The surface this nanobody covers on its target, a cytochrome c domain-containing protein from Acidimicrobiales, consists of a short helical stretch and two neighbouring loops. One loop is rich in small residues, while the other presents tryptophan, valine, arginine, proline and phenylalanine. All structures and binding effects described here are computed predictions, not laboratory measurements.

The target sequence is MRRRTRSSTALLAVVFAIAGCTDDAPSLSARAEEGKALAQARGCAACHAGVGSDAAIGPSWRGLWGTTVTLDDGSQVVADEAYVRASARTPDAQRRPGDWVRMPTFSPDQLSDTELDLIIAYLRELGDQ

The starting nanobody is QVQLQESGGGLVQPGGSLRLSCTASESLSNIDIVGWYRQISGKERELVARILIMYDHTDYSDSVKGRFTITRDNTKNTVYLQMNSLKRGDTAVYYCNAIVLRRGELRQIWGQGTQVTVSS

Co-folded model of the target and the binder:
Amino acid sequence: MRRRTRSSTALLAVVFAIAGCTDDAPSLSARAEEGKALAQARGCAACHAGVGSDAAIGPSWRGLWGTTVTLDDGSQVVADEAYVRASARTPDAQRRPGDWVRMPTFSPDQLSDTELDLIIAYLRELGDQ
Amino acid sequence: QVQLQESGGGLVQPGGSLRLSCTASESLSNIDIVGWYRQISGKERELVARILIMYDHTDYSDSVKGRFTITRDNTKNTVYLQMNSLKRGDTAVYYCNAIVLRRGELRQIWGQGTQVTVSS
């Protein structure tokens, strides 16, 4: 005669749904990590700190997002998405005072709008650190 | 590590021309930025021209714009500084500099310098 089994509800190792101690060390989203890697592959780190180097030719990306930037004509703009896009597409319109070296103009063929969106995602999330 | 070798300095009369050469020990495609600096006696070293290799983008200081031209020859791993209409104020030691970003580490490499003397 076959003896049908005891229940399989025997021993459940307690699944620890204990919320791990998530600390205050924020992680970048996958999108922002892709943006960081893209910025490095496009040479941004040769001039900008905060993207894998301590370069000081252009403004540091560390803490840039959301700050006020003073331009060479004395005007001020906020370092937001529009600022970053204009820096890539029309850099001569947004030059800092005293800096005669210029950021290259990136055409959409050199840096697509989708690629620039990824870089912006990194800049924004870097600002949340 | 990238090494840089400069040549082409010398003595020239005002209004004359010289071409400086900076030859890299690796392909120029491994270098992010090549710059020419100069140190006028008694002054700090100053950037006079640079090229961003990936984009062929050049910048010139106001003191040399229109007179100096930075170019490159990838087949010779060489960056040039053509200096025209030289003035006595251009007398300096000229240095080549390379900026190389490799796996997030930024390195600057300097040549040993070449003297340019503009003298009557």

Numbering runs sequentially along each chain, without an antibody scheme. At the outset, CDR2 lies against the tryptophan-bearing loop and reaches across to the helix, CDR1 touches the helix, and CDR3 meets both the helix and the other loop.

Round 1 pairs Y55W with D59S, and given these, the model expects weaker binding than for the starting design. The binder's Tyr55 hydrogen-bonds to the backbone of target Arg42 and rests on target Phe106, while its Asp59 makes a salt bridge and a backbone hydrogen bond with target Arg102. The variant cannot be placed reliably, so we cannot tell which change costs more.

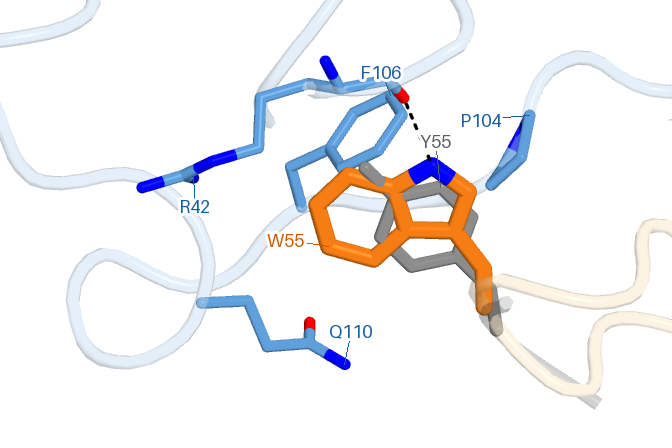
Y55W is shown near target Arg42, Phe106 and Gln110, with the old side chain gray, the new one orange and target residues blue. The close-ups each come from a single predicted structure, whose polar contacts are dashed; only those that persist from model to model count as bonds in the text.

In round 2, the Y55F variant is predicted to bind far less tightly than the starting design. No dependable pose emerges. Phenylalanine keeps the ring and drops only the hydroxyl, which suggests that the hydrogen bond to target Arg42 matters.

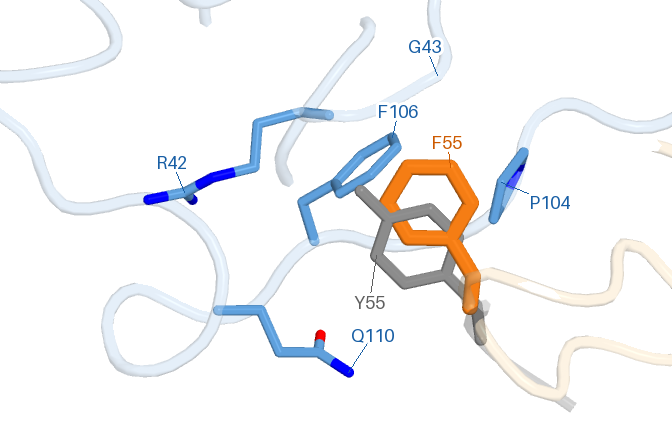
Y55F is shown with target Arg42, Gly43 and Phe106.

Think of round 3, R50Y with Y55W, as a predicted upgrade to binding. Where the binder's Arg50 touches only target Val101, Tyr50 also meets Trp100 and hydrogen-bonds to the Arg102 backbone. The binder's Trp55 keeps the Arg42 hydrogen bond and Phe106 contact, and adds packing against target Arg42 and Gln110. Broader aromatic contact plausibly outweighs binder Asp59 losing its hydrogen bond and Val101 contact, though neither substitution can take the credit alone. Both are carried forward.

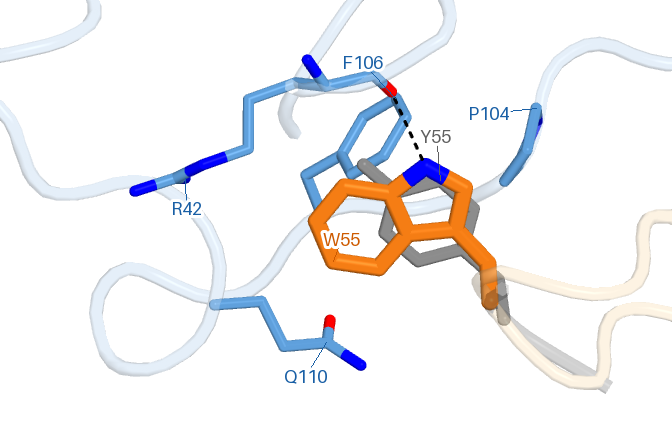
Y55W is shown among target Arg42, Pro104, Phe106 and Gln110.

Given M54E and D59Q in round 4, the model expects greatly diminished binding relative to the best design so far. The binder's Met54 lies against target Arg42 and Gly43, and its Asp59 pairs with target Arg102. Charging the first position and neutralising the second could each hurt, but there is no trustworthy pose to check.

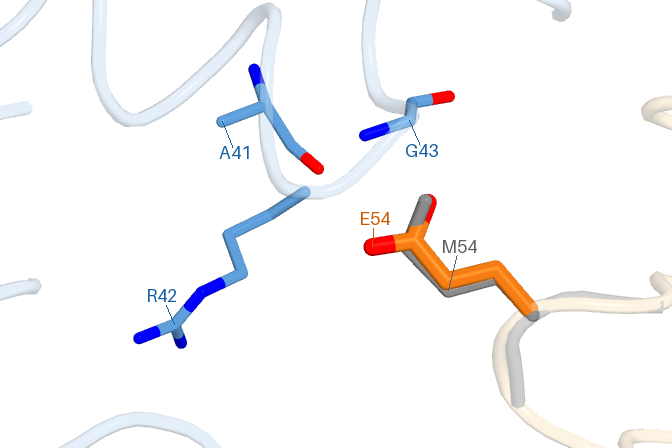
M54E, laid onto the earlier design's pose, appears beside target Ala41, Arg42 and Gly43.

In round 5, the complex with the H57N and L106F variant is predicted to be much weaker. The binder's His57 hydrogen-bonds to the target's Arg102 backbone and leans on Pro104, while binder Leu106 touches target Ala55. Asparagine may be unable to do both of histidine's jobs, but the variant finds no convincing placement and either change could be responsible.

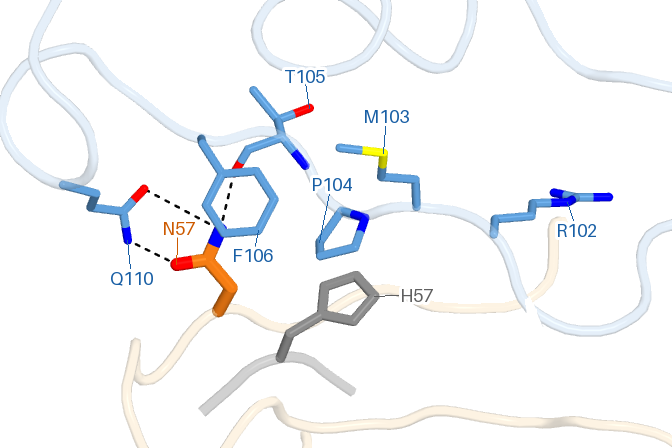
H57N is shown with target Arg102, Met103 and Pro104.

Think of W55V, in round 6, as a large downgrade to predicted binding. The model no longer settles on a pose. Valine is short and has no side-chain hydrogen-bond donor, so it presumably can neither engage the target's Arg42 backbone nor span the distance to Phe106 and Gln110.

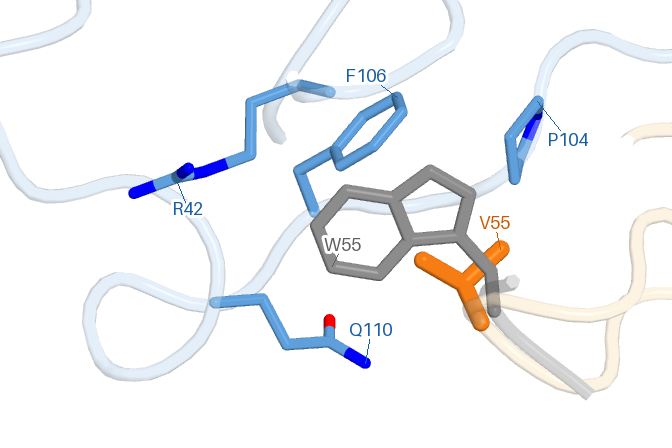
W55V is shown facing target Arg42, Phe106 and Gln110.

Round 7 brings W55L and G104Q, for which the model expects sharply reduced binding. Leucine lacks the indole's ring and donor, while glutamine adds bulk where binder Gly104 only grazes target Gly52 and Ser53. The first explanation fits the earlier results at position 55, but with the pose unresolved the second remains possible.

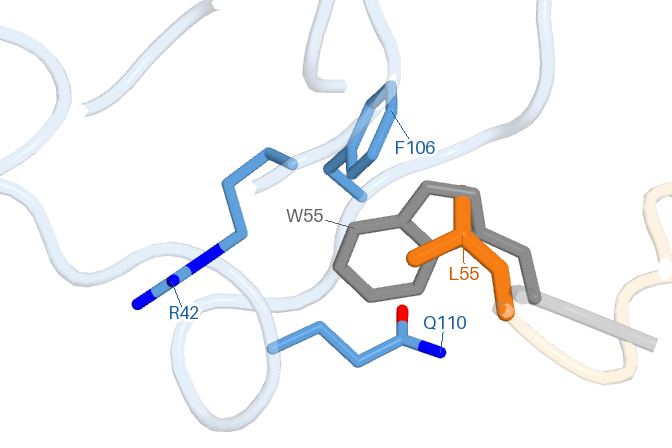
W55L is shown beside target Arg42, Phe106 and Gln110.

In round 8, the Y50F and L106Y variant is predicted to bind more tightly than the best design so far. The binder's Phe50 gives up the hydrogen bond to target Arg102, keeps Trp100 and Val101, and reaches target Ile57, as binder Ile33 and Leu47 now do too. Binder Asp59 regains its bond to the Arg102 backbone, so that polar site still has a partner. Binder position 106 trades target Ala55 for Ser53 and Asp54, while binder Asp32 and Met54 ease off target Ala46 and Gly43, respectively. A fuller hydrophobic cluster may explain the gain, and both substitutions are kept.

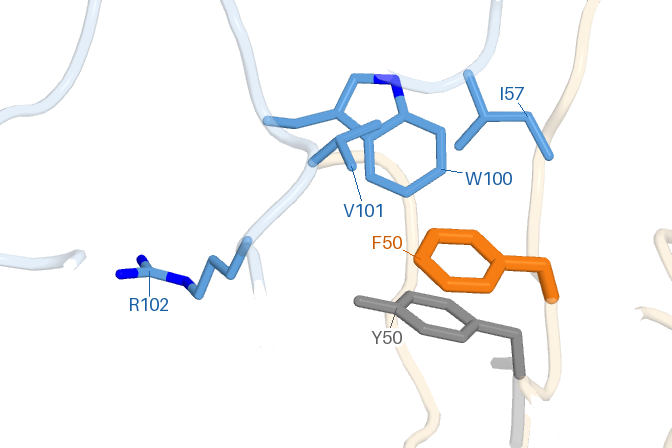
Y50F is shown among target Ile57, Trp100, Val101 and Arg102.

Think of M54F with Y106V, round 9, as a steep drop in modelled binding. A rigid ring replaces the flexible methionine against target Arg42, and a short branched side chain replaces the tyrosine lying along target Ser53 and Asp54. Crowding and lost reach are both plausible, but no reliable structure distinguishes them.

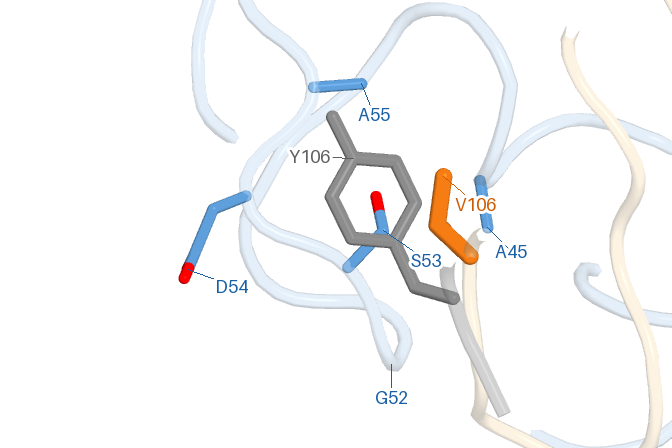
Y106V is shown near target Ala45, Ser53 and Asp54.

Given M54Q and T58A in round 10, the expected binding is diminished. The binder's Gln54 only brushes target Ala41, Arg42 and Gly43, where methionine sits against Arg42. Binder Thr58 has no lasting contact, and alanine there scarcely reaches target Arg102. Elsewhere, binder Phe50 loses target Ile57, and binder Lys65 approaches the similarly charged target Arg95. Looser packing and repulsion may both contribute.

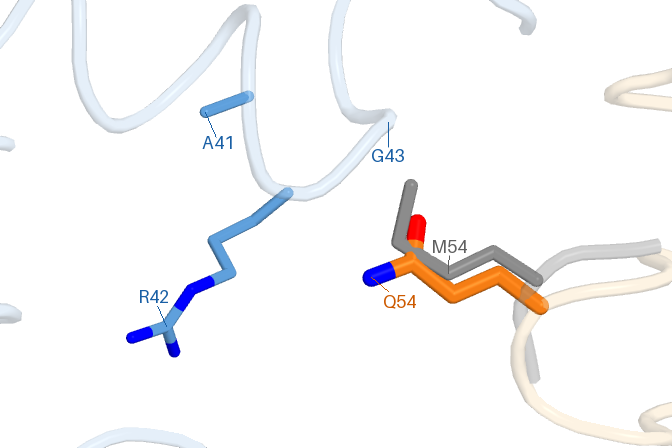
M54Q is shown with target Ala41, Arg42 and Gly43.

In round 11, the W55V and H57F variant is computed to hold the target far less tightly. Both outgoing residues hydrogen-bond to the target backbone, at Arg42 and Arg102, and neither incoming side chain can do so. The pose is uncertain, and since W55V is already damaging alone, we learn little about H57F.

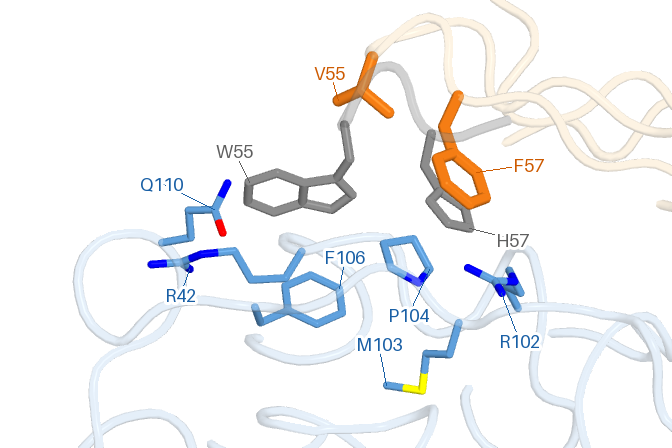
H57F and W55V are shown with target Arg42, Arg102, Pro104 and Phe106.

Think of round 12, F50L with D59H, as a major predicted downgrade. The binder's Leu50 retains only target Val101, losing Ile57 and Trp100. Its His59 keeps the bond to the target's Arg102 backbone but rests on Val101 instead of Trp100 and Arg102. Binder Ile33 and Leu47 also leave target Ile57, and binder Ser61 leaves Trp100, so the whole cluster appears to loosen.

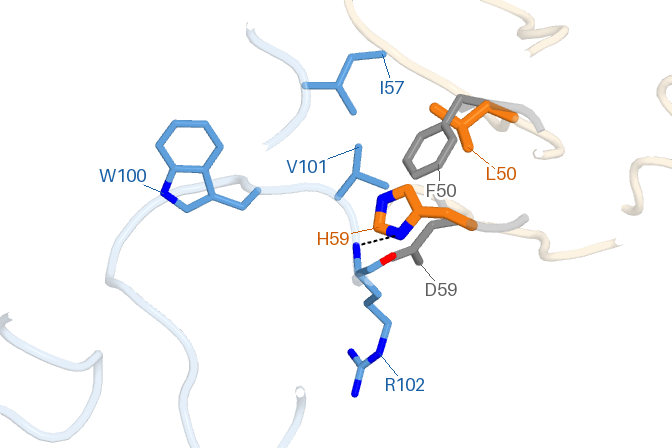
D59H and F50L are shown among target Ile57, Trp100, Val101 and Arg102.

Given F50Y in round 13, the model expects weaker binding. The restored hydroxyl brings back the hydrogen bond to the target's Arg102 backbone, but binder residues 50 and 47 both lose target Ile57. This isolates one part of round 8: with Tyr106 present, phenylalanine is preferred at 50, apparently because nonpolar packing is worth more here than the extra bond.

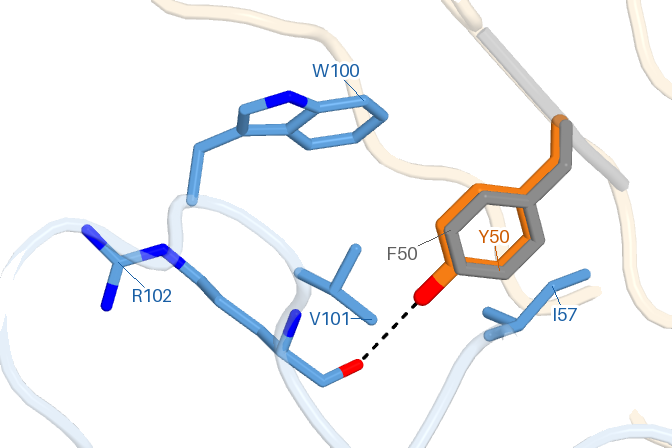
F50Y is shown beside target Ile57, Trp100, Val101 and Arg102.

In round 14, the complex with the D59G and Y106S variant is predicted to be much weaker. Glycine removes the side chain lying against target Trp100 and Arg102, and serine removes the ring against target Ser53 and Asp54. Trimming two separate contact regions at once may be why no credible pose appears.

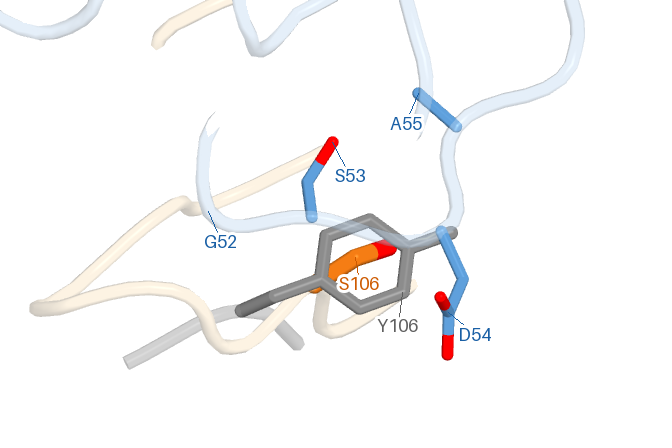
Y106S is shown along target Gly52, Ser53, Asp54 and Ala55.

Think of M54Q with D59E, round 15, as a large loss of predicted affinity. The binder's Gln54 still meets target Arg42, and its Glu59 still meets target Trp100 and Arg102, with a salt bridge replacing the backbone hydrogen bond. Perhaps the longer acid fits that backbone poorly, but these modest shifts do not explain the size of the loss.

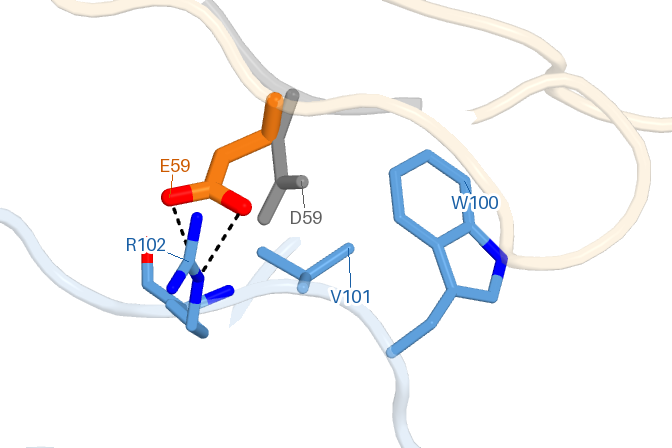
D59E is shown with target Trp100, Val101 and Arg102.

Given D32F and D59I in round 16, the model expects far poorer binding. Binder position 32 goes from grazing target Ala46 to lying on Gly43, and binder Ile59 touches target Val101 in place of Trp100 and Arg102, losing the hydrogen bond. The binder's Ile33 and Leu47 release target Ile57, and its Phe50 releases Trp100. Binder Tyr106 gains a backbone hydrogen bond to target Gln40 and contact with Gly43 and Ala45, seemingly too little to compensate.

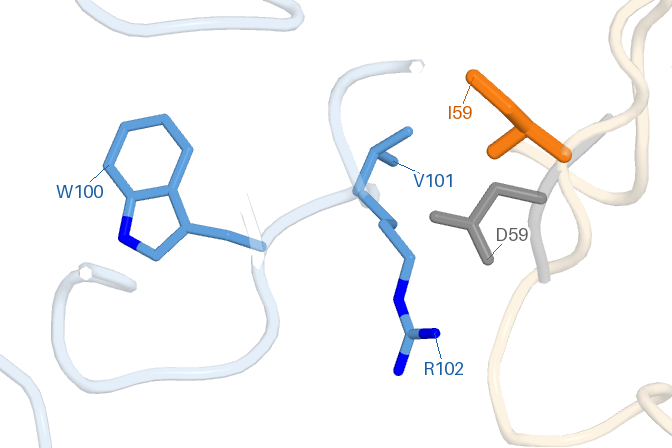
D59I is shown near target Trp100, Val101 and Arg102.

In round 17, the L52S variant is predicted to bind less tightly than the best design so far. The binder's Leu52 rests on target Pro104, whereas serine makes no persistent contact. Binder Asp32 regains target Ala46, and binder Tyr106 exchanges target Ser53 for Gln40 and Ala45, but losing nonpolar contact with the proline probably costs more.

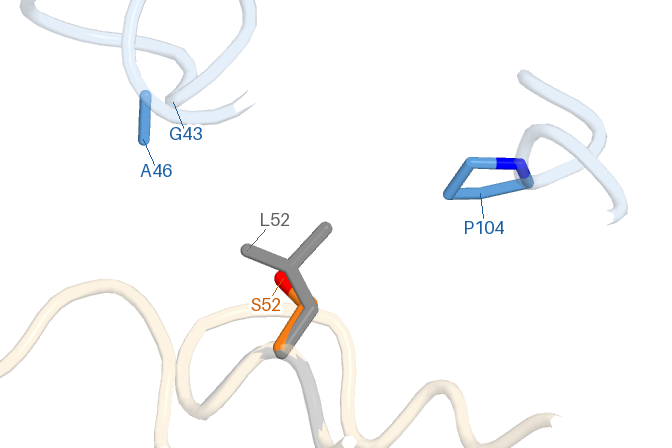
L52S is shown with target Gly43, Ala46 and Pro104.

Think of D32Q, in round 18, as an upgrade to predicted binding. Where aspartate only skims target Ala46, the binder's Gln32 settles against it, and binder Tyr106 adds target Gln40, Ala45 and Gly52. A longer, neutral side chain may suit the alanine surface because it reaches without bringing a charge. The substitution is kept.

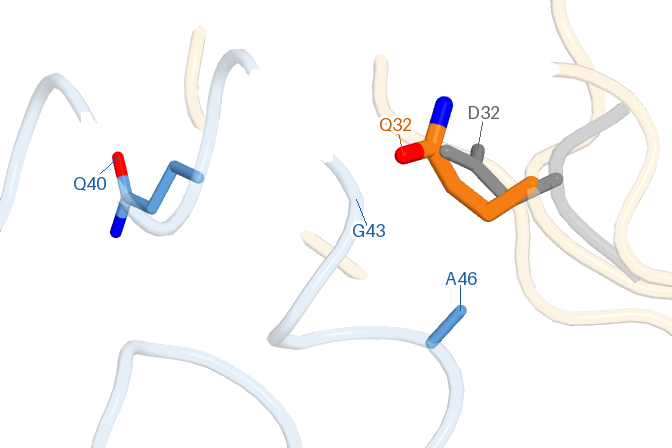
D32Q is shown beside target Gln40, Gly43 and Ala46.

That design is the best overall. It carries D32Q, R50F, Y55W and L106Y, has a confidently modelled interface, and is predicted to bind far better than the start.

Its sequence is QVQLQESGGGLVQPGGSLRLSCTASESLSNIQIVGWYRQISGKERELVAFILIMWDHTDYSDSVKGRFTITRDNTKNTVYLQMNSLKRGDTAVYYCNAIVLRRGEYRQIWGQGTQVTVSS

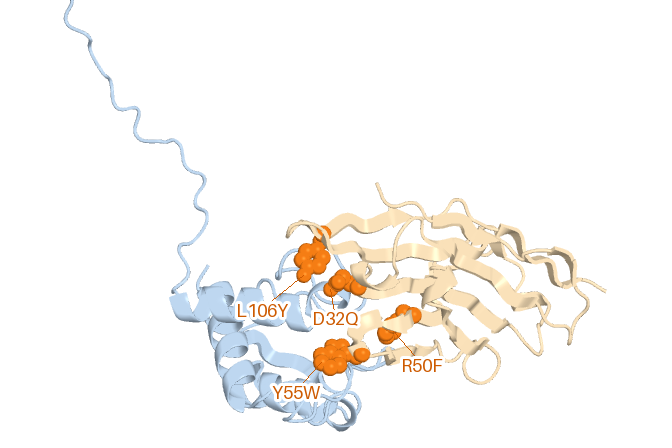
The whole final complex is shown with the target pale blue, the binder pale orange and the side chains that differ from the start as orange spheres.

For this target, the predictions favour a binder whose CDR2 combines nonpolar packing with hydrogen bonds to the target backbone. Binder position 55 wants an aromatic side chain with a donor, tryptophan in the best design, to engage target Arg42 and Phe106. Position 50 does best with phenylalanine against target Trp100 and Val101, with binder Ile33 and Leu47 covering target Ile57 nearby. Position 52 favours leucine over serine against target Pro104, and position 32 favours glutamine over aspartate against target Ala46.

The evidence is softer for the binder's Met54, His57, Asp59 and Tyr106, since those positions only ever change alongside another. Still, every variant that replaces one of these residues is predicted to bind worse. That argues for a flexible nonpolar side chain at 54, histidine and aspartate at 57 and 59 to hold the target's Arg102 backbone, and a large polar aromatic at 106. The predictions discourage removing the donor at 55, shrinking the nonpolar contacts, and adding a hydrogen bond at the expense of packing around target Ile57.